The starting design is an 84-residue minibinder with three helices, modelled against the protein component of ribonuclease P from Planctomycetales. Its second helix lies across the target's strands, while the first and third reach basic residues on either side.

Target sequence: MRYGIGNHQRLRKPAEFRRVYDGRVRAGDDRLLVFGLPNDSSVTRFGLSVSRKHGNSVTRSQIKRRLREGFRLTQHELPVGWDLILIPRQGVIANTAEYAKSIRKLAAKLPRKI

Starting binder: MKKKRKYYFDYQNELKELEKIEERIKKAKKGDLKSIKMELRNLEDWADVAYEDFKVSKRVYREFEARLKEVFRKYEKVVRRLEQ

Modelled complex:
Amino acid sequence: MRYGIGNHQRLRKPAEFRRVYDGRVRAGDDRLLVFGLPNDSSVTRFGLSVSRKHGNSVTRSQIKRRLREGFRLTQHELPVGWDLILIPRQGVIANTAEYAKSIRKLAAKLPRKI
Amino acid sequence: MKKKRKYYFDYQNELKELEKIEERIKKAKKGDLKSIKMELRNLEDWADVAYEDFKVSKRVYREFEARLKEVFRKYEKVVRRLEQ
Repeated sequence: MRYGIGNHQRLRKPAEFRRVYDGRVRAGDDRLLVFGLPNDSSVTRFGLSVSRKHGNSVTRSQIKRRLREGFRLTQHELPVGWDLILIPRQGVIANTAEYAKSIRKLAAKLPRKI
Repeated sequence: MKKKRKYYFDYQNELKELEKIEERIKKAKKGDLKSIKMELRNLEDWADVAYEDFKVSKRVYREFEARLKEVFRKYEKVVRRLEQ
């Protein structure tokens, strides 16, 4: 079943991002900062926040693609029913596997912080 | 007429968090340095995306960034002192 790539697993609307950010639950490492908050479903969703300080549009698109793929590769290992926001560190070069490792590790920390 | 609010976010909770980090810097031991740096970087990255996502005024963002930079400089002085 192709579940984790569908549009229903993406945060897109500003209000969705605001809700998660306002919860102030976050964890970070050298590659990534992750915010998260439980949602009212059994589906874990993700949003991407990549600032203009990360580079030009080509660079930002590459980072977004690696983060999306990192989420896809780890989705079954993440806490169930969470909205996550993935924020890459500025000035850090990471590949998909490295982002996947960070997503797995950091998302697992979030339930302990609520 | 009252000015209509254009900006939702003003970093007030983040400023309080930054003040707590500043106090930790004053008391920091060598073993504290990594976690303090992580918290400062969390606030830095958060502030940048909040500026874009929540339409923070340029003035408010620059004031927060200046305060954050000041605390980073205090952190760096402590790092130099403890790591020699």

Along helix 2, the binder's W46 and V49 cover a largely hydrophobic patch formed by target Y21, F35, S49 and I87. Around it, acidic binder side chains pair with target R24, R26, K53 and R89. All structures and binding effects here are computed, and only experiments could confirm them. Each variant is built on the template, meaning the best design so far.

The first variant is N13F/E52D. Binder N13, in helix 1, grazes target R24, and E52, in helix 2, rests against target S51. The predicted effect is positive, and both edits enter the template. F13 lies against R24, while D52 keeps the S51 contact and hydrogen-bonds to the backbone of target R52. Either new contact could account for the gain.

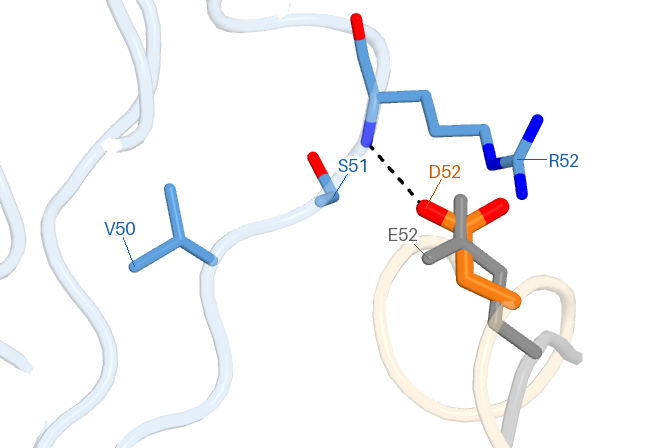
E52D beside target V50, S51 and R52, with the old side chain gray, the new one orange and target residues blue. Here and below, any dashes link polar atoms that lie close in one sampled model; the text counts only contacts that most of the models share.

Y7G/N42Q changes a loop tyrosine that leans on target R18 and a helix 2 asparagine that touches target L33 and hydrogen-bonds to R89. The pair is predicted to diminish binding. No reliable pose emerges, so losing the ring and lengthening the amide both remain possible causes.

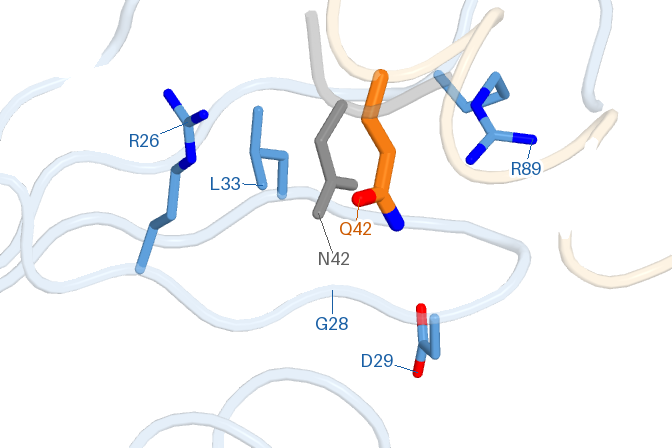
N42Q among target R26, G28, D29, L33 and R89.

In M38L/Y61F, the helix 2 methionine starts against target D29, and the helix 3 tyrosine hydrogen-bonds to target K53. This variant is inferior by the score, and its placement is uncertain. Phenylalanine lacks the hydroxyl for that bond, though the branched leucine may also contribute.

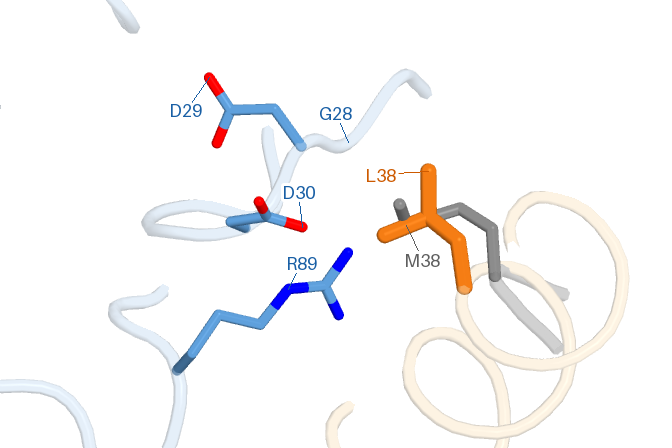
M38L near target G28, D29, D30 and R89.

F13I/D53E replaces the ring on target R24 and lengthens the helix 2 aspartate bonded to target S49. The edits are predicted to be tolerated, without displacing the template. I13 hardly reaches R24, E53 has no steady partner, and binder E65 loses its salt bridge to target K53. Binder M38 gains a contact with target G28, but the contacts do not really explain the even result.

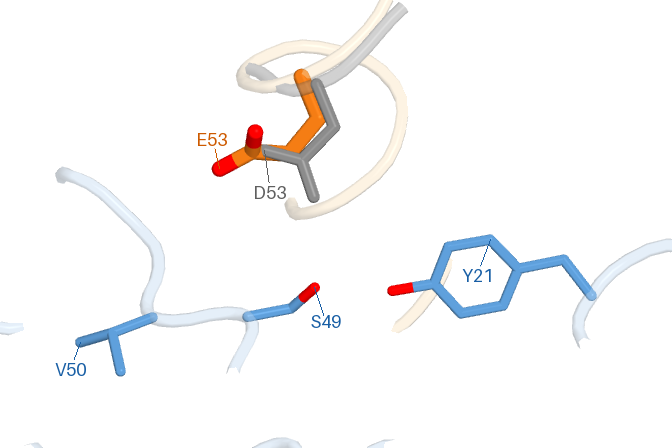
D53E with target Y21, S49 and V50.

Next comes Y7D/D48E, at the tyrosine on target R18 and a helix 2 aspartate salt-bridged to target K53. It is predicted to destabilize the complex severely, and there is no trustworthy pose to inspect. Since position 48 keeps its charge, the trouble may be its extra length, or the exchange of a ring for an acid at 7.

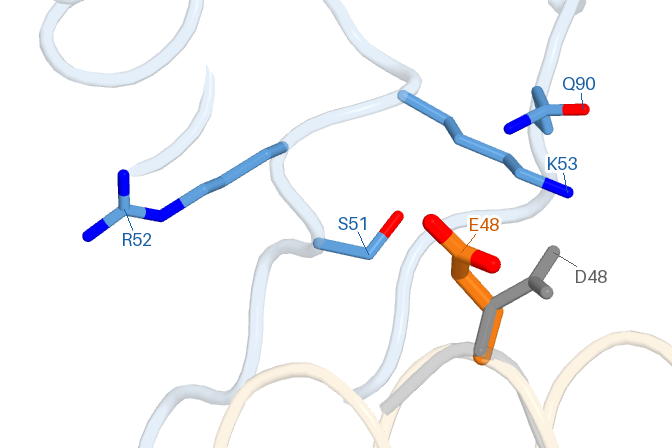
D48E, laid onto the earlier design's pose, with target S51, R52, K53 and Q90.

E14D/R41Y shortens a helix 1 acid paired with target R24 and replaces a helix 2 arginine that lies against target R89 despite their like charges. The predicted effect is negative. D14 keeps its salt bridge, but Y41 only brushes R89, and binder E65 lets go of target K53. The arginine's packing may be worth more than its repulsion costs.

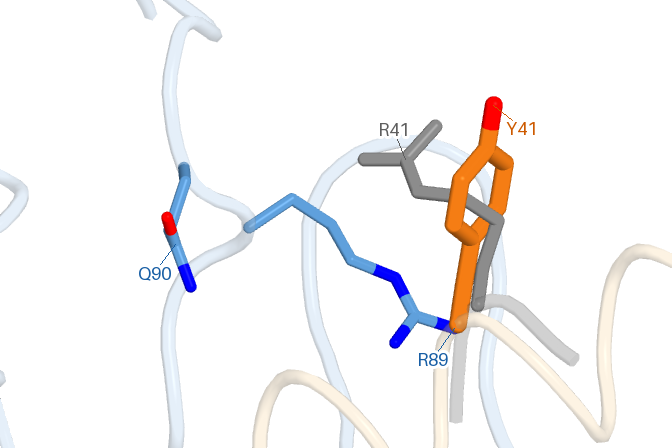
R41Y beside target R89 and Q90.

E14V/R41I puts branched hydrophobic residues at those same positions, facing target R24 and R89. It is predicted to be damaging, and the binder cannot be placed with confidence. Valine cannot form the salt bridge, and isoleucine may lack the arginine's reach.

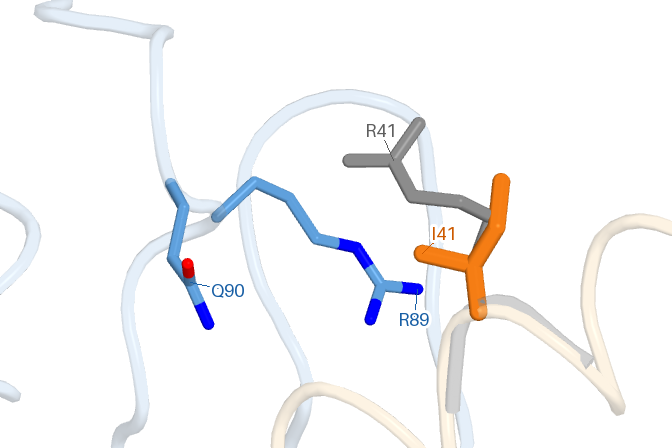
R41I beside target R89 and Q90.

With E17G/D45N, the edits fall on two salt bridges, from helix 1 to target R26 and from helix 2 to target R89. The variant is predicted to diminish binding. Its pose is unresolved, but removing two acids from this basic surface is a plausible cause, and glycine may also loosen the helix.

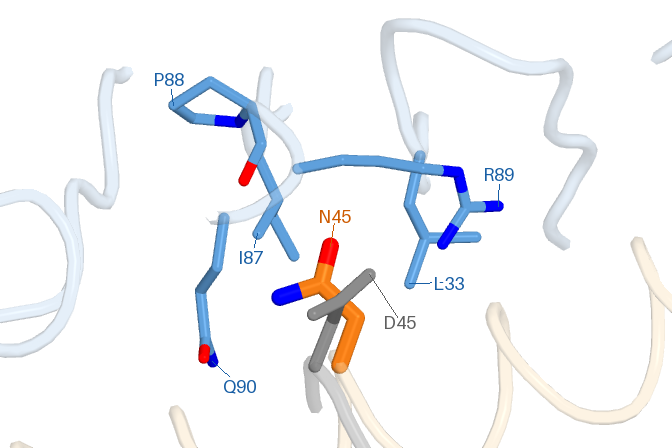
D45N among target L33, I87, P88, R89 and Q90.

F13N/W46L returns the phenylalanine on target R24 to asparagine and changes the central tryptophan, which sits on target Y21 and F35. This is predicted to boost binding greatly, and it becomes the template. L46 touches the same two rings, while N13 makes little contact. Elsewhere, binder Y7 meets target P14, Y8 forms a backbone hydrogen bond with target R18, and E17 pairs with target R24, although D52 leaves target S51. The smaller leucine may let the binder settle more closely, but its effect is not separated from the reversal at 13.

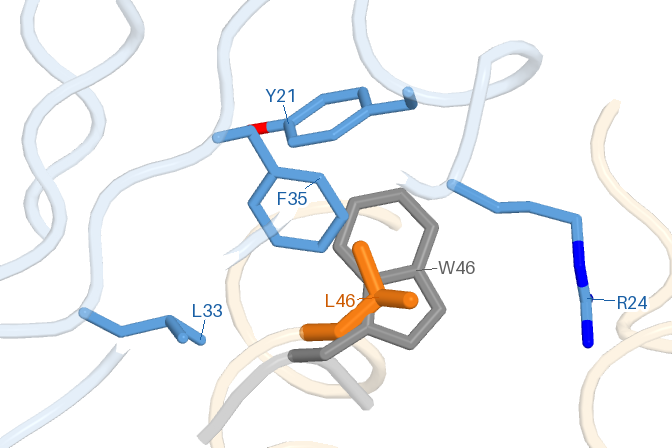
W46L with target Y21, R24, L33 and F35.

In Y7Q/D52E, the tyrosine now rests on target P14, and the aspartate holds target R52 through packing, a salt bridge and a hydrogen bond to its backbone. The predicted effect is strongly negative. Q7 only skims target R18, and binder Y8 loses its backbone bond there. E52 retains the hydrogen bond but not the salt bridge. Both the loop's ring and the shorter acid may help seat the binder.

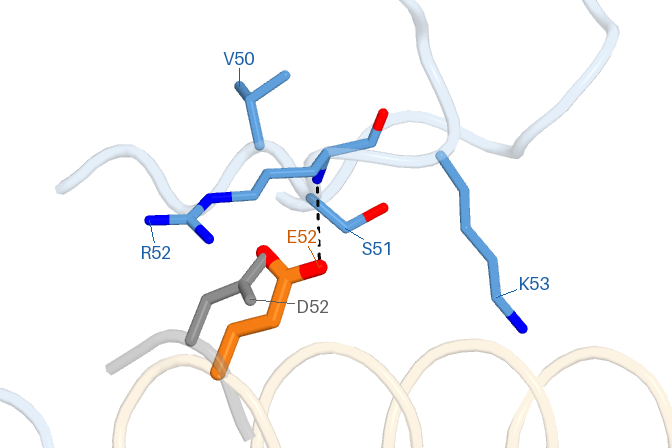
D52E alongside target V50, S51, R52 and K53.

N42A/L46W trims the asparagine that touches target R26, L33 and R89, and restores tryptophan where leucine meets target Y21 and F35. The result is far inferior by the score. The binder adopts a different pose, with A42 against target F17, R18 and Y21, and W46 against target K13 and P14. Losing a polar anchor while adding central bulk probably upsets the original fit.

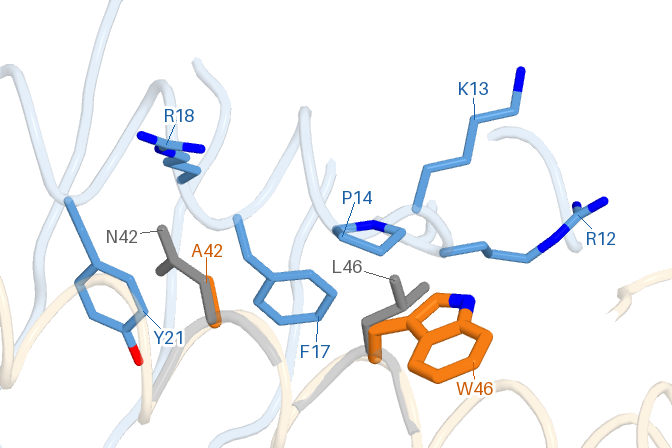
N42A/L46W, with the old binder laid onto the new pose, near target R12, K13, P14, F17, R18 and Y21.

M38L/E39D alters neighbours in helix 2: the methionine covers target G28 and D29, and the glutamate pairs with target R26. These edits are predicted to be highly damaging. L38 keeps both contacts, but D39 has no stable partner, and binder N42 also leaves R26. The shorter acid may not span the gap, although M38L has now appeared in two setbacks and cannot be cleared.

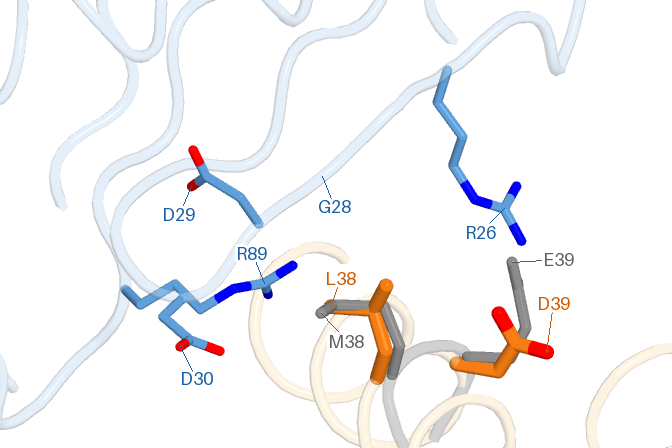
M38L/E39D with target R26, G28, D29, D30 and R89.

E39Y/Y61L changes that same partner of target R26, along with the tyrosine bonded to target K53. It is predicted to destabilize the complex markedly. Neither new side chain holds a steady contact, and binder N42 again leaves R26. Together with the previous variant, this suggests that glutamate's length and charge both matter at 39.

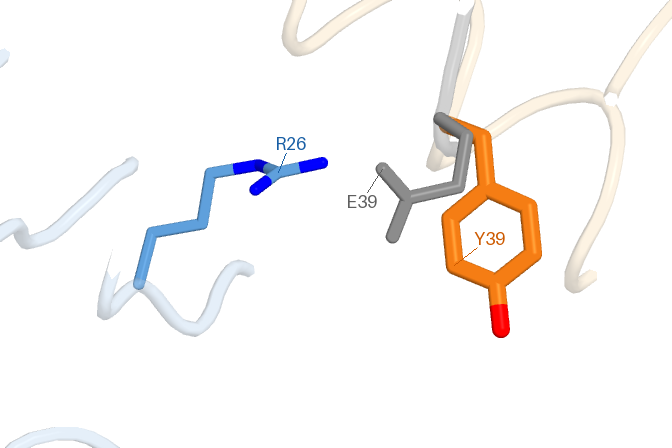
E39Y opposite target R26.

For N13S/E65L, the old residues are an asparagine at the fringe of target R24 and a helix 3 glutamate salt-bridged to target K53. The predicted effect is about neutral, so the template stays. S13 hydrogen-bonds to R24 as binder E17 loses its bridge there, and L65 scarcely meets K53. Gains and losses may cancel, or both sites may simply be peripheral.

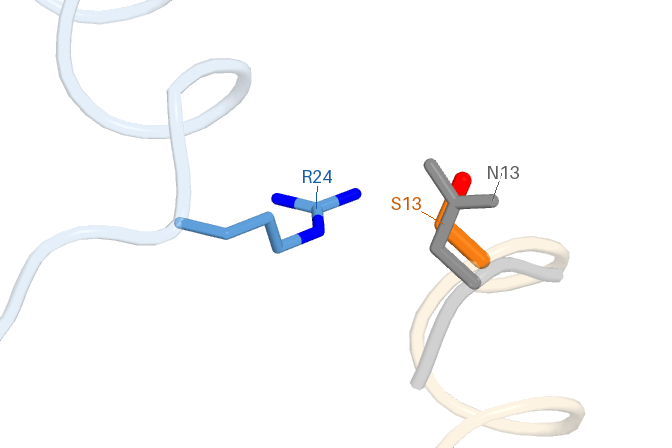
N13S next to target R24.

F9D/D53N adds an acid where a loop phenylalanine grazes target R18, and neutralizes the aspartate bonded to target S49. The variant is inferior by the score. N53 keeps that bond and new contacts form around target Y21, but binder Y7 and Y8 lose their hold on target P14 and R18. A disturbed loop is a reasonable, unproven explanation.

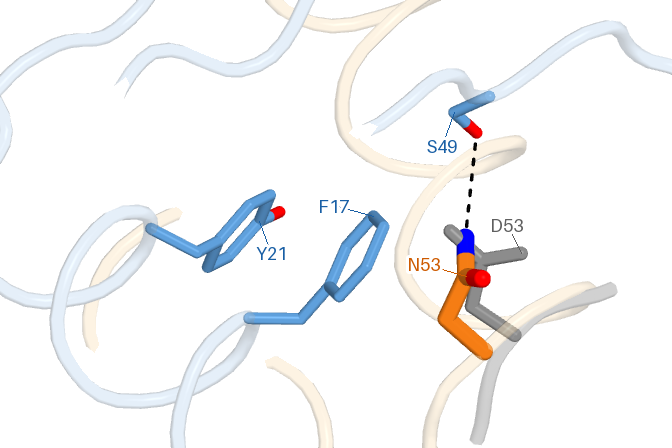
D53N with target F17, Y21 and S49.

K6I/D48N changes a loop lysine in glancing contact with target A15 and R18, and the aspartate paired with target K53. The pair is predicted to be advantageous and is carried forward. I6 settles against A15. N48 gives up the salt bridge but stays against K53 and hydrogen-bonds to target Q90, while binder D45 gains packing against target R89. The benefit could come from the hydrophobic loop contact, the removal of a positive charge near R18, or the amide's bond.

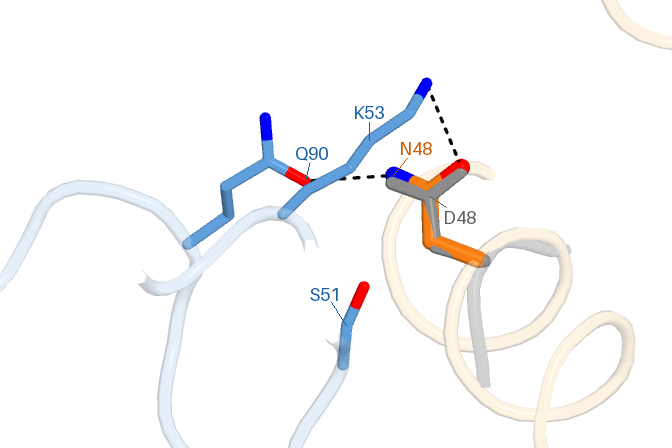
D48N near target S51, K53 and Q90.

That variant is the best overall. It carries K6I/W46L/D48N/E52D relative to the start, is far superior to it by the score, and has a confidently modelled interface.

Final binder: MKKKRIYYFDYQNELKELEKIEERIKKAKKGDLKSIKMELRNLEDLANVAYDDFKVSKRVYREFEARLKEVFRKYEKVVRRLEQ

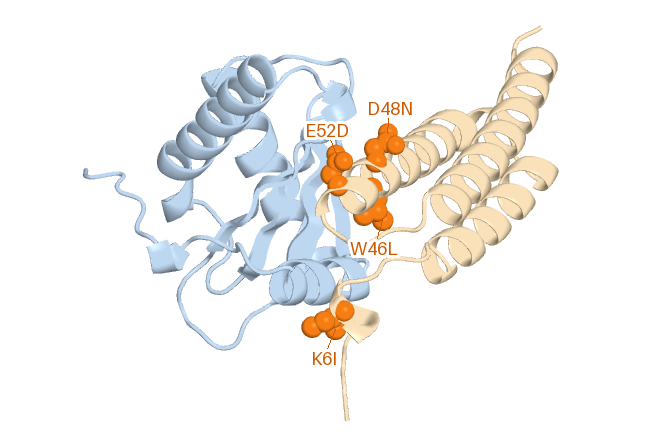
The final complex, with the target pale blue, the binder pale orange and side chains that differ from the start as orange spheres.

For this target, the predictions favor a helix with a compact hydrophobic centre: binder L46 on target Y21 and F35, V49 on target I87, and F54 just beyond the helix against target F17 and Y21. They also favor nonpolar packing from the N-terminal loop, with I6 on target A15 and Y7 on target P14. Around this centre, the preferred acids have particular lengths, glutamate at 39 near target R26 and aspartate at 52 for target R52, with E17 and D45 pairing with target R26 and R89. Binder N42 and Y61 supply hydrogen bonds to target R89 and K53, M38 and R41 provide long packing side chains, and a short neutral amide suits 48. Positions 13 and 65 look more forgiving.

The changes to avoid are tryptophan at 46, loss of the ring at 7, a resized side chain at 42, glutamate at 48, and removal of the acids facing target R26 and R89. Because every variant pairs its edits, these single-position preferences remain inferences from the predictions.